Engineer: The target is a bacterial phage ABA sandwich domain-containing protein: MIRENILAMNPGPELDIQVAAGIMGNAVANDETFGWMERWIDPDDGGSVWAPPQPYSRDMSAAERVIDRMIELGHDDAVCWADFGNGAYTEPEAICKAALCAMLESCAAGVAEQTPAGG
The starting design is a 76-residue minibinder: SKKEIKKQQDIKRISGLMKEVAAAITKTAKRIKYLKEIAPGEPNAKSKIERDEKALAAFQEFYAKKSAELAKVLAL

This is the structural model for those sequences.
Amino acid sequence: MIRENILAMNPGPELDIQVAAGIMGNAVANDETFGWMERWIDPDDGGSVWAPPQPYSRDMSAAERVIDRMIELGHDDAVCWADFGNGAYTEPEAICKAALCAMLESCAAGVAEQTPAGG
Amino acid sequence: SKKEIKKQQDIKRISGLMKEVAAAITKTAKRIKYLKEIAPGEPNAKSKIERDEKALAAFQEFYAKKSAELAKVLAL
């Protein structure tokens, strides 16, 4: 995945699935009938279920979980993720794109090039 | 025939997804009821209810769409 590809994505299941797999660490699958699915993990009991991707790029409360995850992964809690793009994106979209770009940059610290996320 | 094998595989796949999400619906709905009626003073109860209500809506929508799709496959 490269930066330009991330920025070109629209809010929706395809961007959401990149967040689910690349940031949240959840299993993902592309069902032939229903499209992309995410393995949701219940935070209280660890139980899991296949369901459509969580709306990380379209719902602020889901996007806030992305921010929490980025802090867990060692990113600075003072980062203003929602400001990414200087008004070009809604807040959930900005958070997702900023977080994915930050993940690319973390990978790139020791490597000149990044590999795309798998499906 | 390959056509009938595919149909039976689709029924099994879709039915499995529906059964799993139905269990998640039941669990999530019970937890919301518990948090609202029995333990409203539990730490983070309000945020847990909000989280669970959004998850429940997503699971119910998924179940309804898959039920409609299963009905189409069964009619083939």
What is the site like?

Analyst: The binder lays two helices across the target's strands and loops. There the target offers hydrophobic F34, M37, W40, V49 and W50, basic R39, and two acidic patches, D31/E32 and D42/D44/D45. All structures and outcomes here are computed predictions, untested by experiment.

Engineer: Binder S47, in helix 2, has no steady target contact. What is the expected effect of S47→T?

Analyst: Essentially none is expected. Threonine makes no steady contact either, which probably explains it. S47 stays.

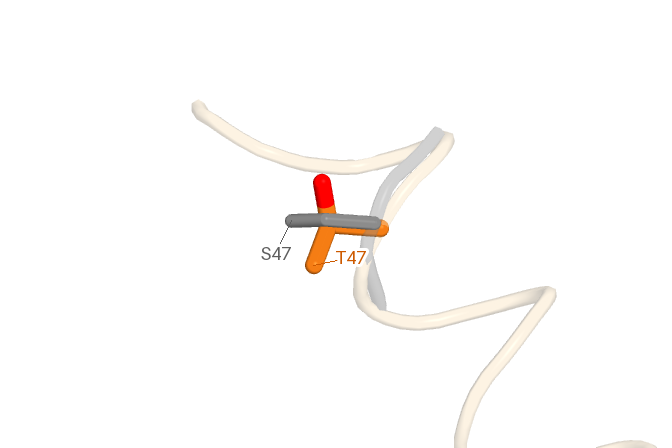
S47→T, old side chain gray and new orange, with no target residue (blue in close-ups) near enough to draw. Dashes in these pictures mark polar contacts in a single prediction; some don't hold up in repeat predictions, and the text doesn't count them.

Engineer: Binder V21, in helix 1, rests against target V49. Does V21→T gain or lose affinity?

Analyst: It gains predicted affinity and becomes the running best. Threonine only grazes target V49 and W50, while binder F62 picks up target F34. A similarly sized, more polar residue may let the helices settle differently.

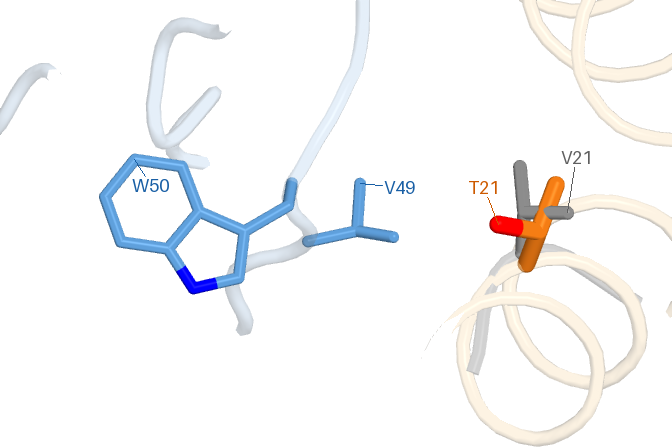
V21→T with target V49 and W50.

Engineer: Binder R31, in helix 1, forms salt bridges with target D42 and D44. Is R31→Y better, worse or the same?

Analyst: Far worse, by prediction, and the mutant cannot be placed reliably on the target. Neutral tyrosine cannot form those bridges, which likely anchor this end of the helix.

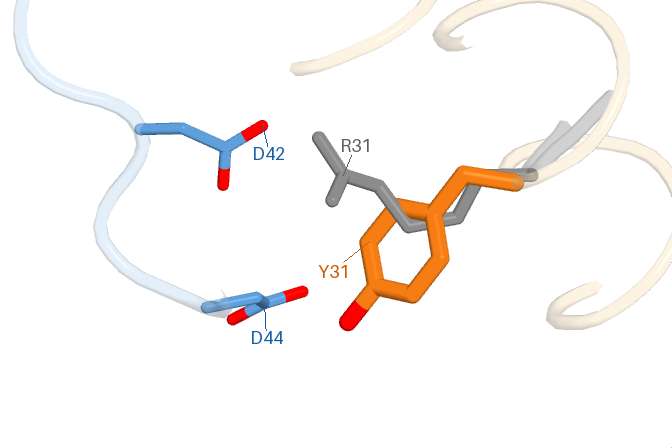
R31→Y laid onto the earlier design's pose, with target D42 and D44.

Engineer: Binder A39 sits in a loop, without steady target contact. If built, would A39→G beat the running best?

Analyst: Probably not; they are predicted to be even. Glycine also stays clear of the target, and its flexibility seems tolerated. A39 remains.

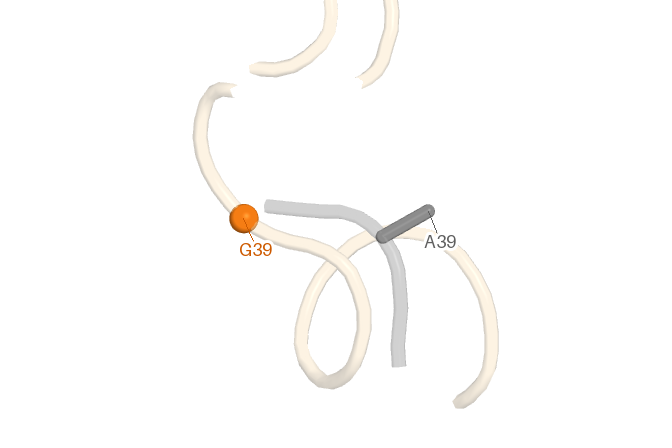
A39→G, the old binder laid onto the new pose, with no target residue near enough to draw.

Engineer: Binder K65, in helix 2, leans on target F34. Following K65→V, how does binding compare?

Analyst: It is predicted to be comparable, so K65 stays. Valine also meets F34, suggesting that this contact needs no charge.

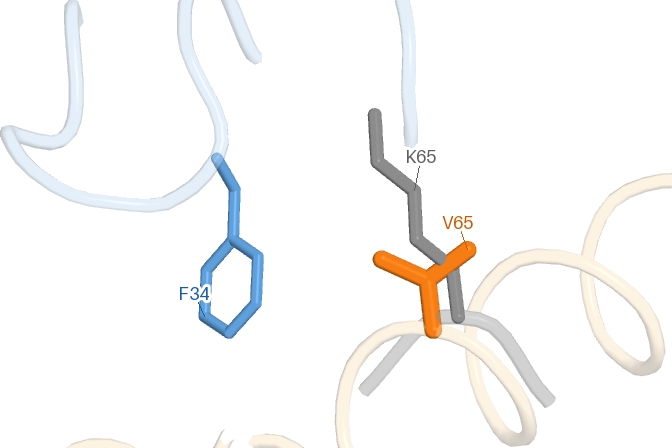
K65→V with target F34.

Engineer: Binder E20, in helix 1, pairs with target R39, touches V49 and hydrogen-bonds to the W50 backbone. What should E20→A do?

Analyst: It is expected to diminish binding greatly. Alanine merely brushes V49 and W50. Binder K27 gains packing against target D42, but binder R13 loses packing against target E32, and binder R51 its bridge to target D44. The likeliest cause is removing a carboxylate that serves two polar partners.

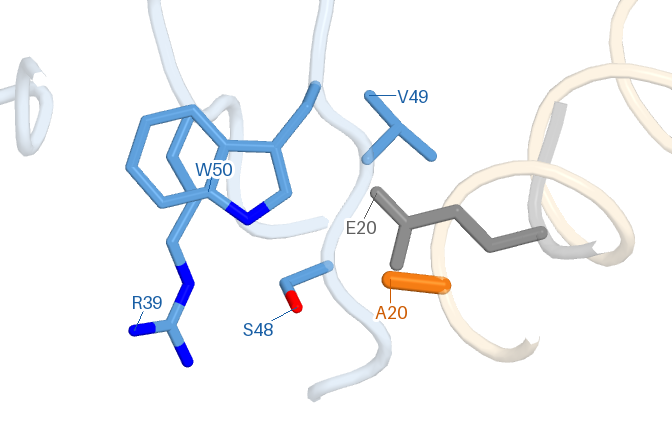
E20→A with target R39, S48, V49 and W50.

Engineer: Binder R51, in helix 2, lies against target P43 and bridges to D44. Does R51→G gain or lose affinity?

Analyst: It loses predicted affinity. Glycine holds neither contact. Binder E20 trades its bridge to target R39 for packing against W50, and binder A58 leaves target W40. Both the lost contacts and a more flexible helix could contribute.

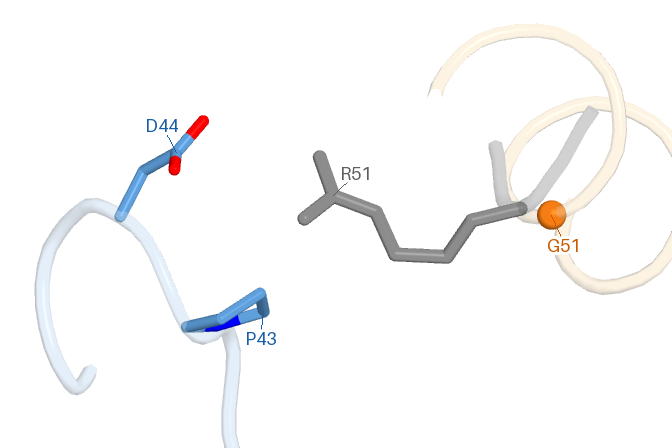
R51→G with target P43 and D44.

Engineer: Back to binder R31 and its bridges to target D42 and D44. Is R31→H better, worse or the same?

Analyst: Much worse in the prediction, with no dependable binding arrangement. Histidine is shorter and mostly neutral, so, like tyrosine, it probably cannot satisfy the two aspartates.

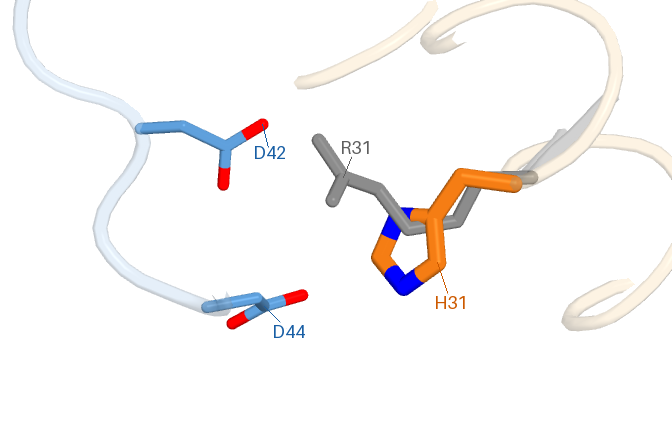
R31→H laid onto the earlier design's pose, with target D42 and D44.

Engineer: Binder K27, in helix 1, forms salt bridges with target D42 and D45. Would K27→M beat the running best?

Analyst: Probably not; it is predicted to fall far short, and its placement is uncertain. Methionine offers similar length without the charge, so charge appears to be what matters.

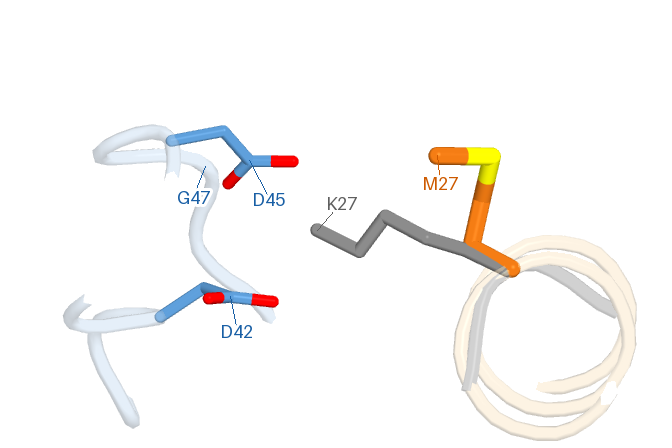
K27→M laid onto the earlier design's pose, with target D42, D45 and G47.

Engineer: Binder F59, in helix 2, nestles among target W40, V49 and A51. Following F59→Y, how does binding compare?

Analyst: Modelled binding is far worse, and no trustworthy pose emerges. The added hydroxyl may crowd this hydrophobic patch or be buried without a hydrogen-bond partner.

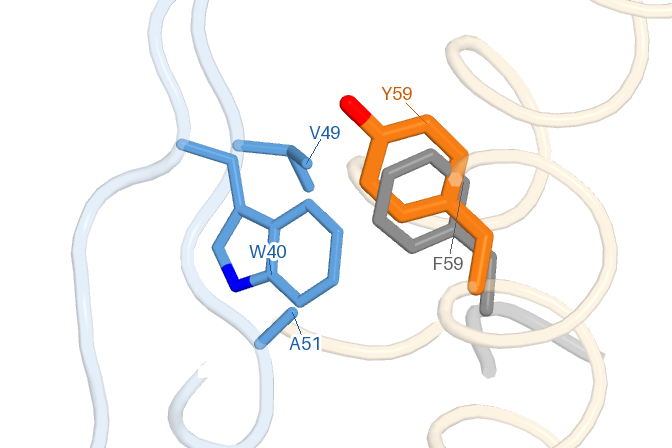
F59→Y with target W40, V49 and A51.

Engineer: Binder R51 still contacts target P43 and D44. What is the expected effect of R51→A?

Analyst: It is expected to diminish binding. Both contacts vanish, and binder E20 again swaps target R39 for W50. Binder K27 gains packing against target D42, while binder R13 loses packing against target E32. Alanine suits helices, so the missing arginine explains both R51 mutants better than flexibility does.

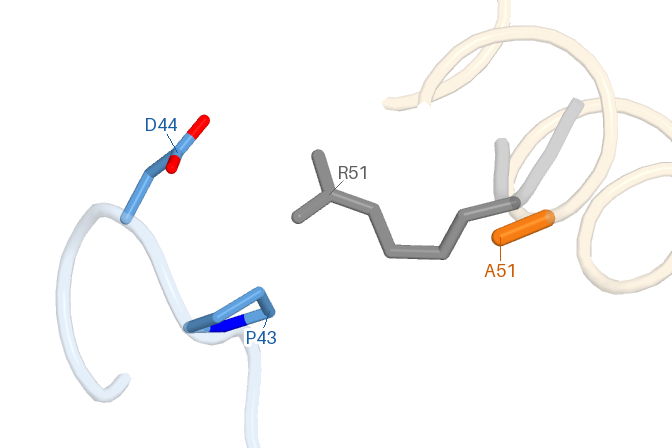
R51→A with target P43 and D44.

Engineer: Binder E69, in helix 2, sits against target T33 and F34. Does E69→L gain or lose affinity?

Analyst: It is predicted to lose affinity. Leucine touches the same two residues, so the contacts do not explain the loss.

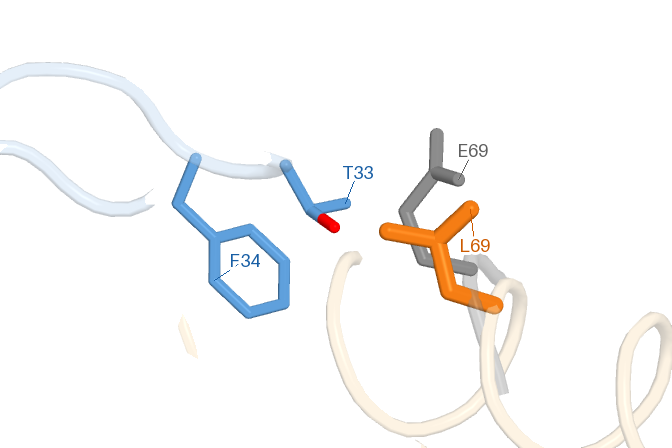
E69→L with target T33 and F34.

Engineer: Binder R13, in helix 1, bridges to target D31 and E32 and hydrogen-bonds to T33. Is R13→V better, worse or the same?

Analyst: Far worse, as computed. Valine makes no lasting contact, and target E32 also loses its bridge to binder K6 and its proximity to like-charged binder D10. A short hydrophobic side chain presumably cannot hold this acidic patch.

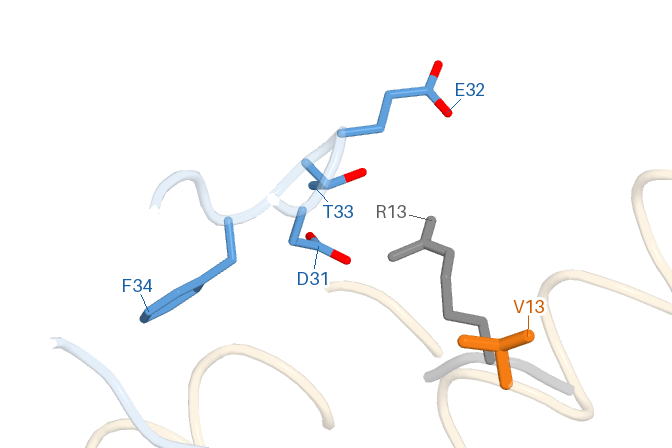
R13→V with target D31, E32, T33 and F34.

Engineer: Binder F62, in helix 2, presses against target F34, M37, A51 and P52. Would F62→Y beat the running best?

Analyst: Probably not; predicted binding drops sharply. Tyrosine keeps those neighbors, but binder L17 loses target W50, binder E20 its bridge to target R39, and binder R31 its packing against target D44. Accommodating the hydroxyl may shift the wider interface.

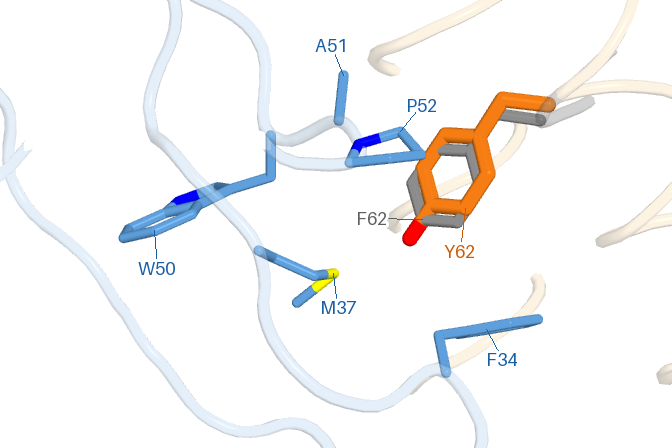
F62→Y with target F34, M37, W50, A51 and P52.

Engineer: Binder K66, in helix 2, touches target F34. Following K66→A, how does binding compare?

Analyst: The mutant is predicted to bind better and becomes the running best, with T21 retained. Alanine still meets F34, although binder E20 loses target V49 and the W50 backbone bond, and binder F62 loses target A51. A compact, helix-favoring residue may fit better beside F34, but the contacts alone do not explain the gain.

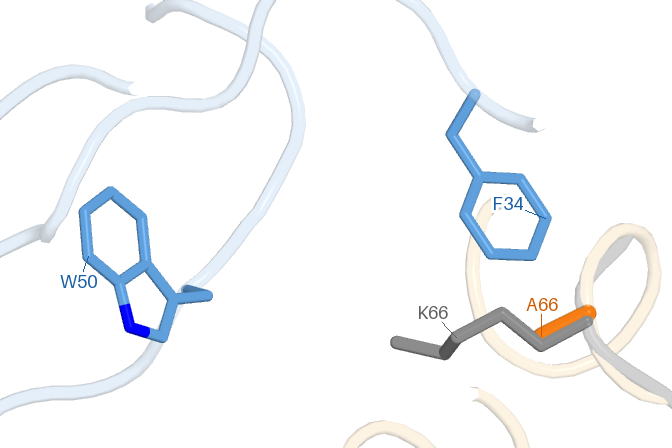
K66→A with target F34 and W50.

Engineer: Binder A66 now rests against target F34. What should A66→P do?

Analyst: It is expected to diminish binding, so A66 stays. Proline keeps the contact but lacks a backbone amide hydrogen, and probably strains helix 2.

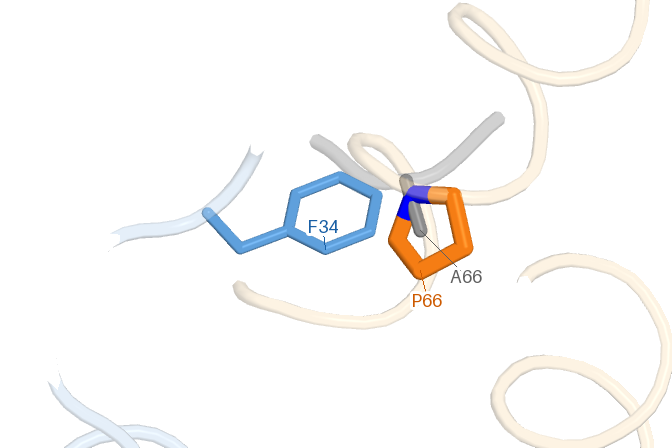
A66→P with target F34.

Engineer: Binder E69 still touches target T33 and F34. Does E69→K gain or lose affinity?

Analyst: Neither; predicted affinity is about unchanged, and E69 stays. Lysine keeps both contacts. Given the leucine result, a long polar side chain may matter more than the sign of its charge, though that comparison predates A66.

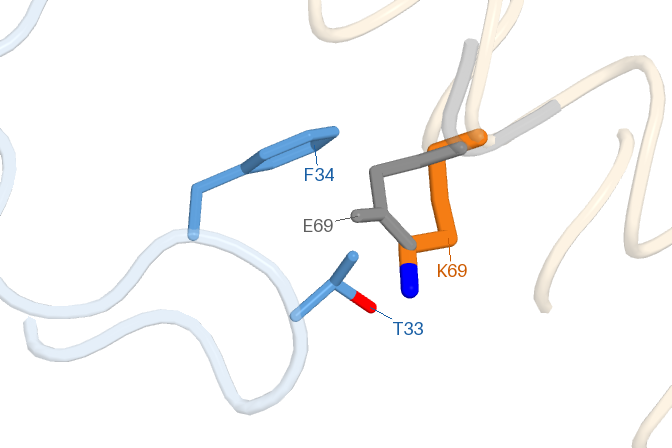
E69→K with target T33 and F34.

Engineer: Which design is best overall?

Analyst: The one carrying the substitutions V21→T and K66→A, predicted to bind far better than the start, with a confidently modelled interface: SKKEIKKQQDIKRISGLMKETAAAITKTAKRIKYLKEIAPGEPNAKSKIERDEKALAAFQEFYAKASAELAKVLAL

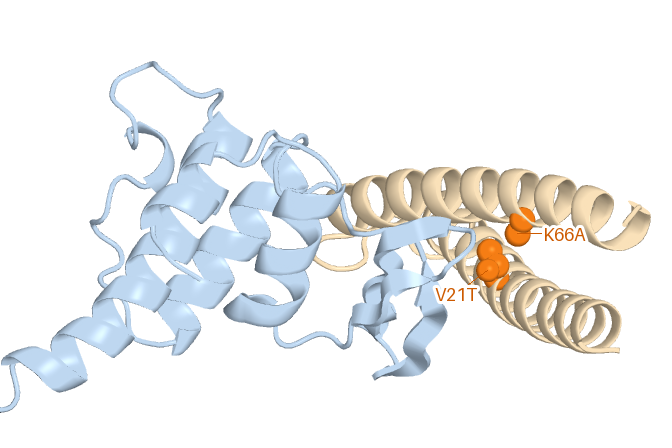
The final complex, target pale blue and binder pale orange, with the changed side chains T21 and A66 as orange spheres.

Engineer: What does this target want from a binder?

Analyst: The predictions favor a hydrophobic center flanked by complementary charges. Long, positive binder side chains meet the acidic patches: R13 faces target D31 and E32, while K27, R31 and R51 face target D42, D44 and D45. Binder E20 supplies the negative partner for target R39. In the center, binder F59 covers target W40, V49 and A51, and binder F62 covers target F34, M37 and P52.

Elsewhere on the binder, they favor threonine at 21, alanine at 66, and glutamate or lysine at 69, while 39, 47 and 65 tolerate the substitutions tried. They argue against removing the charges at 13, 20, 27, 31 or 51, adding a hydroxyl to either phenylalanine, and placing leucine at 69 or proline at 66.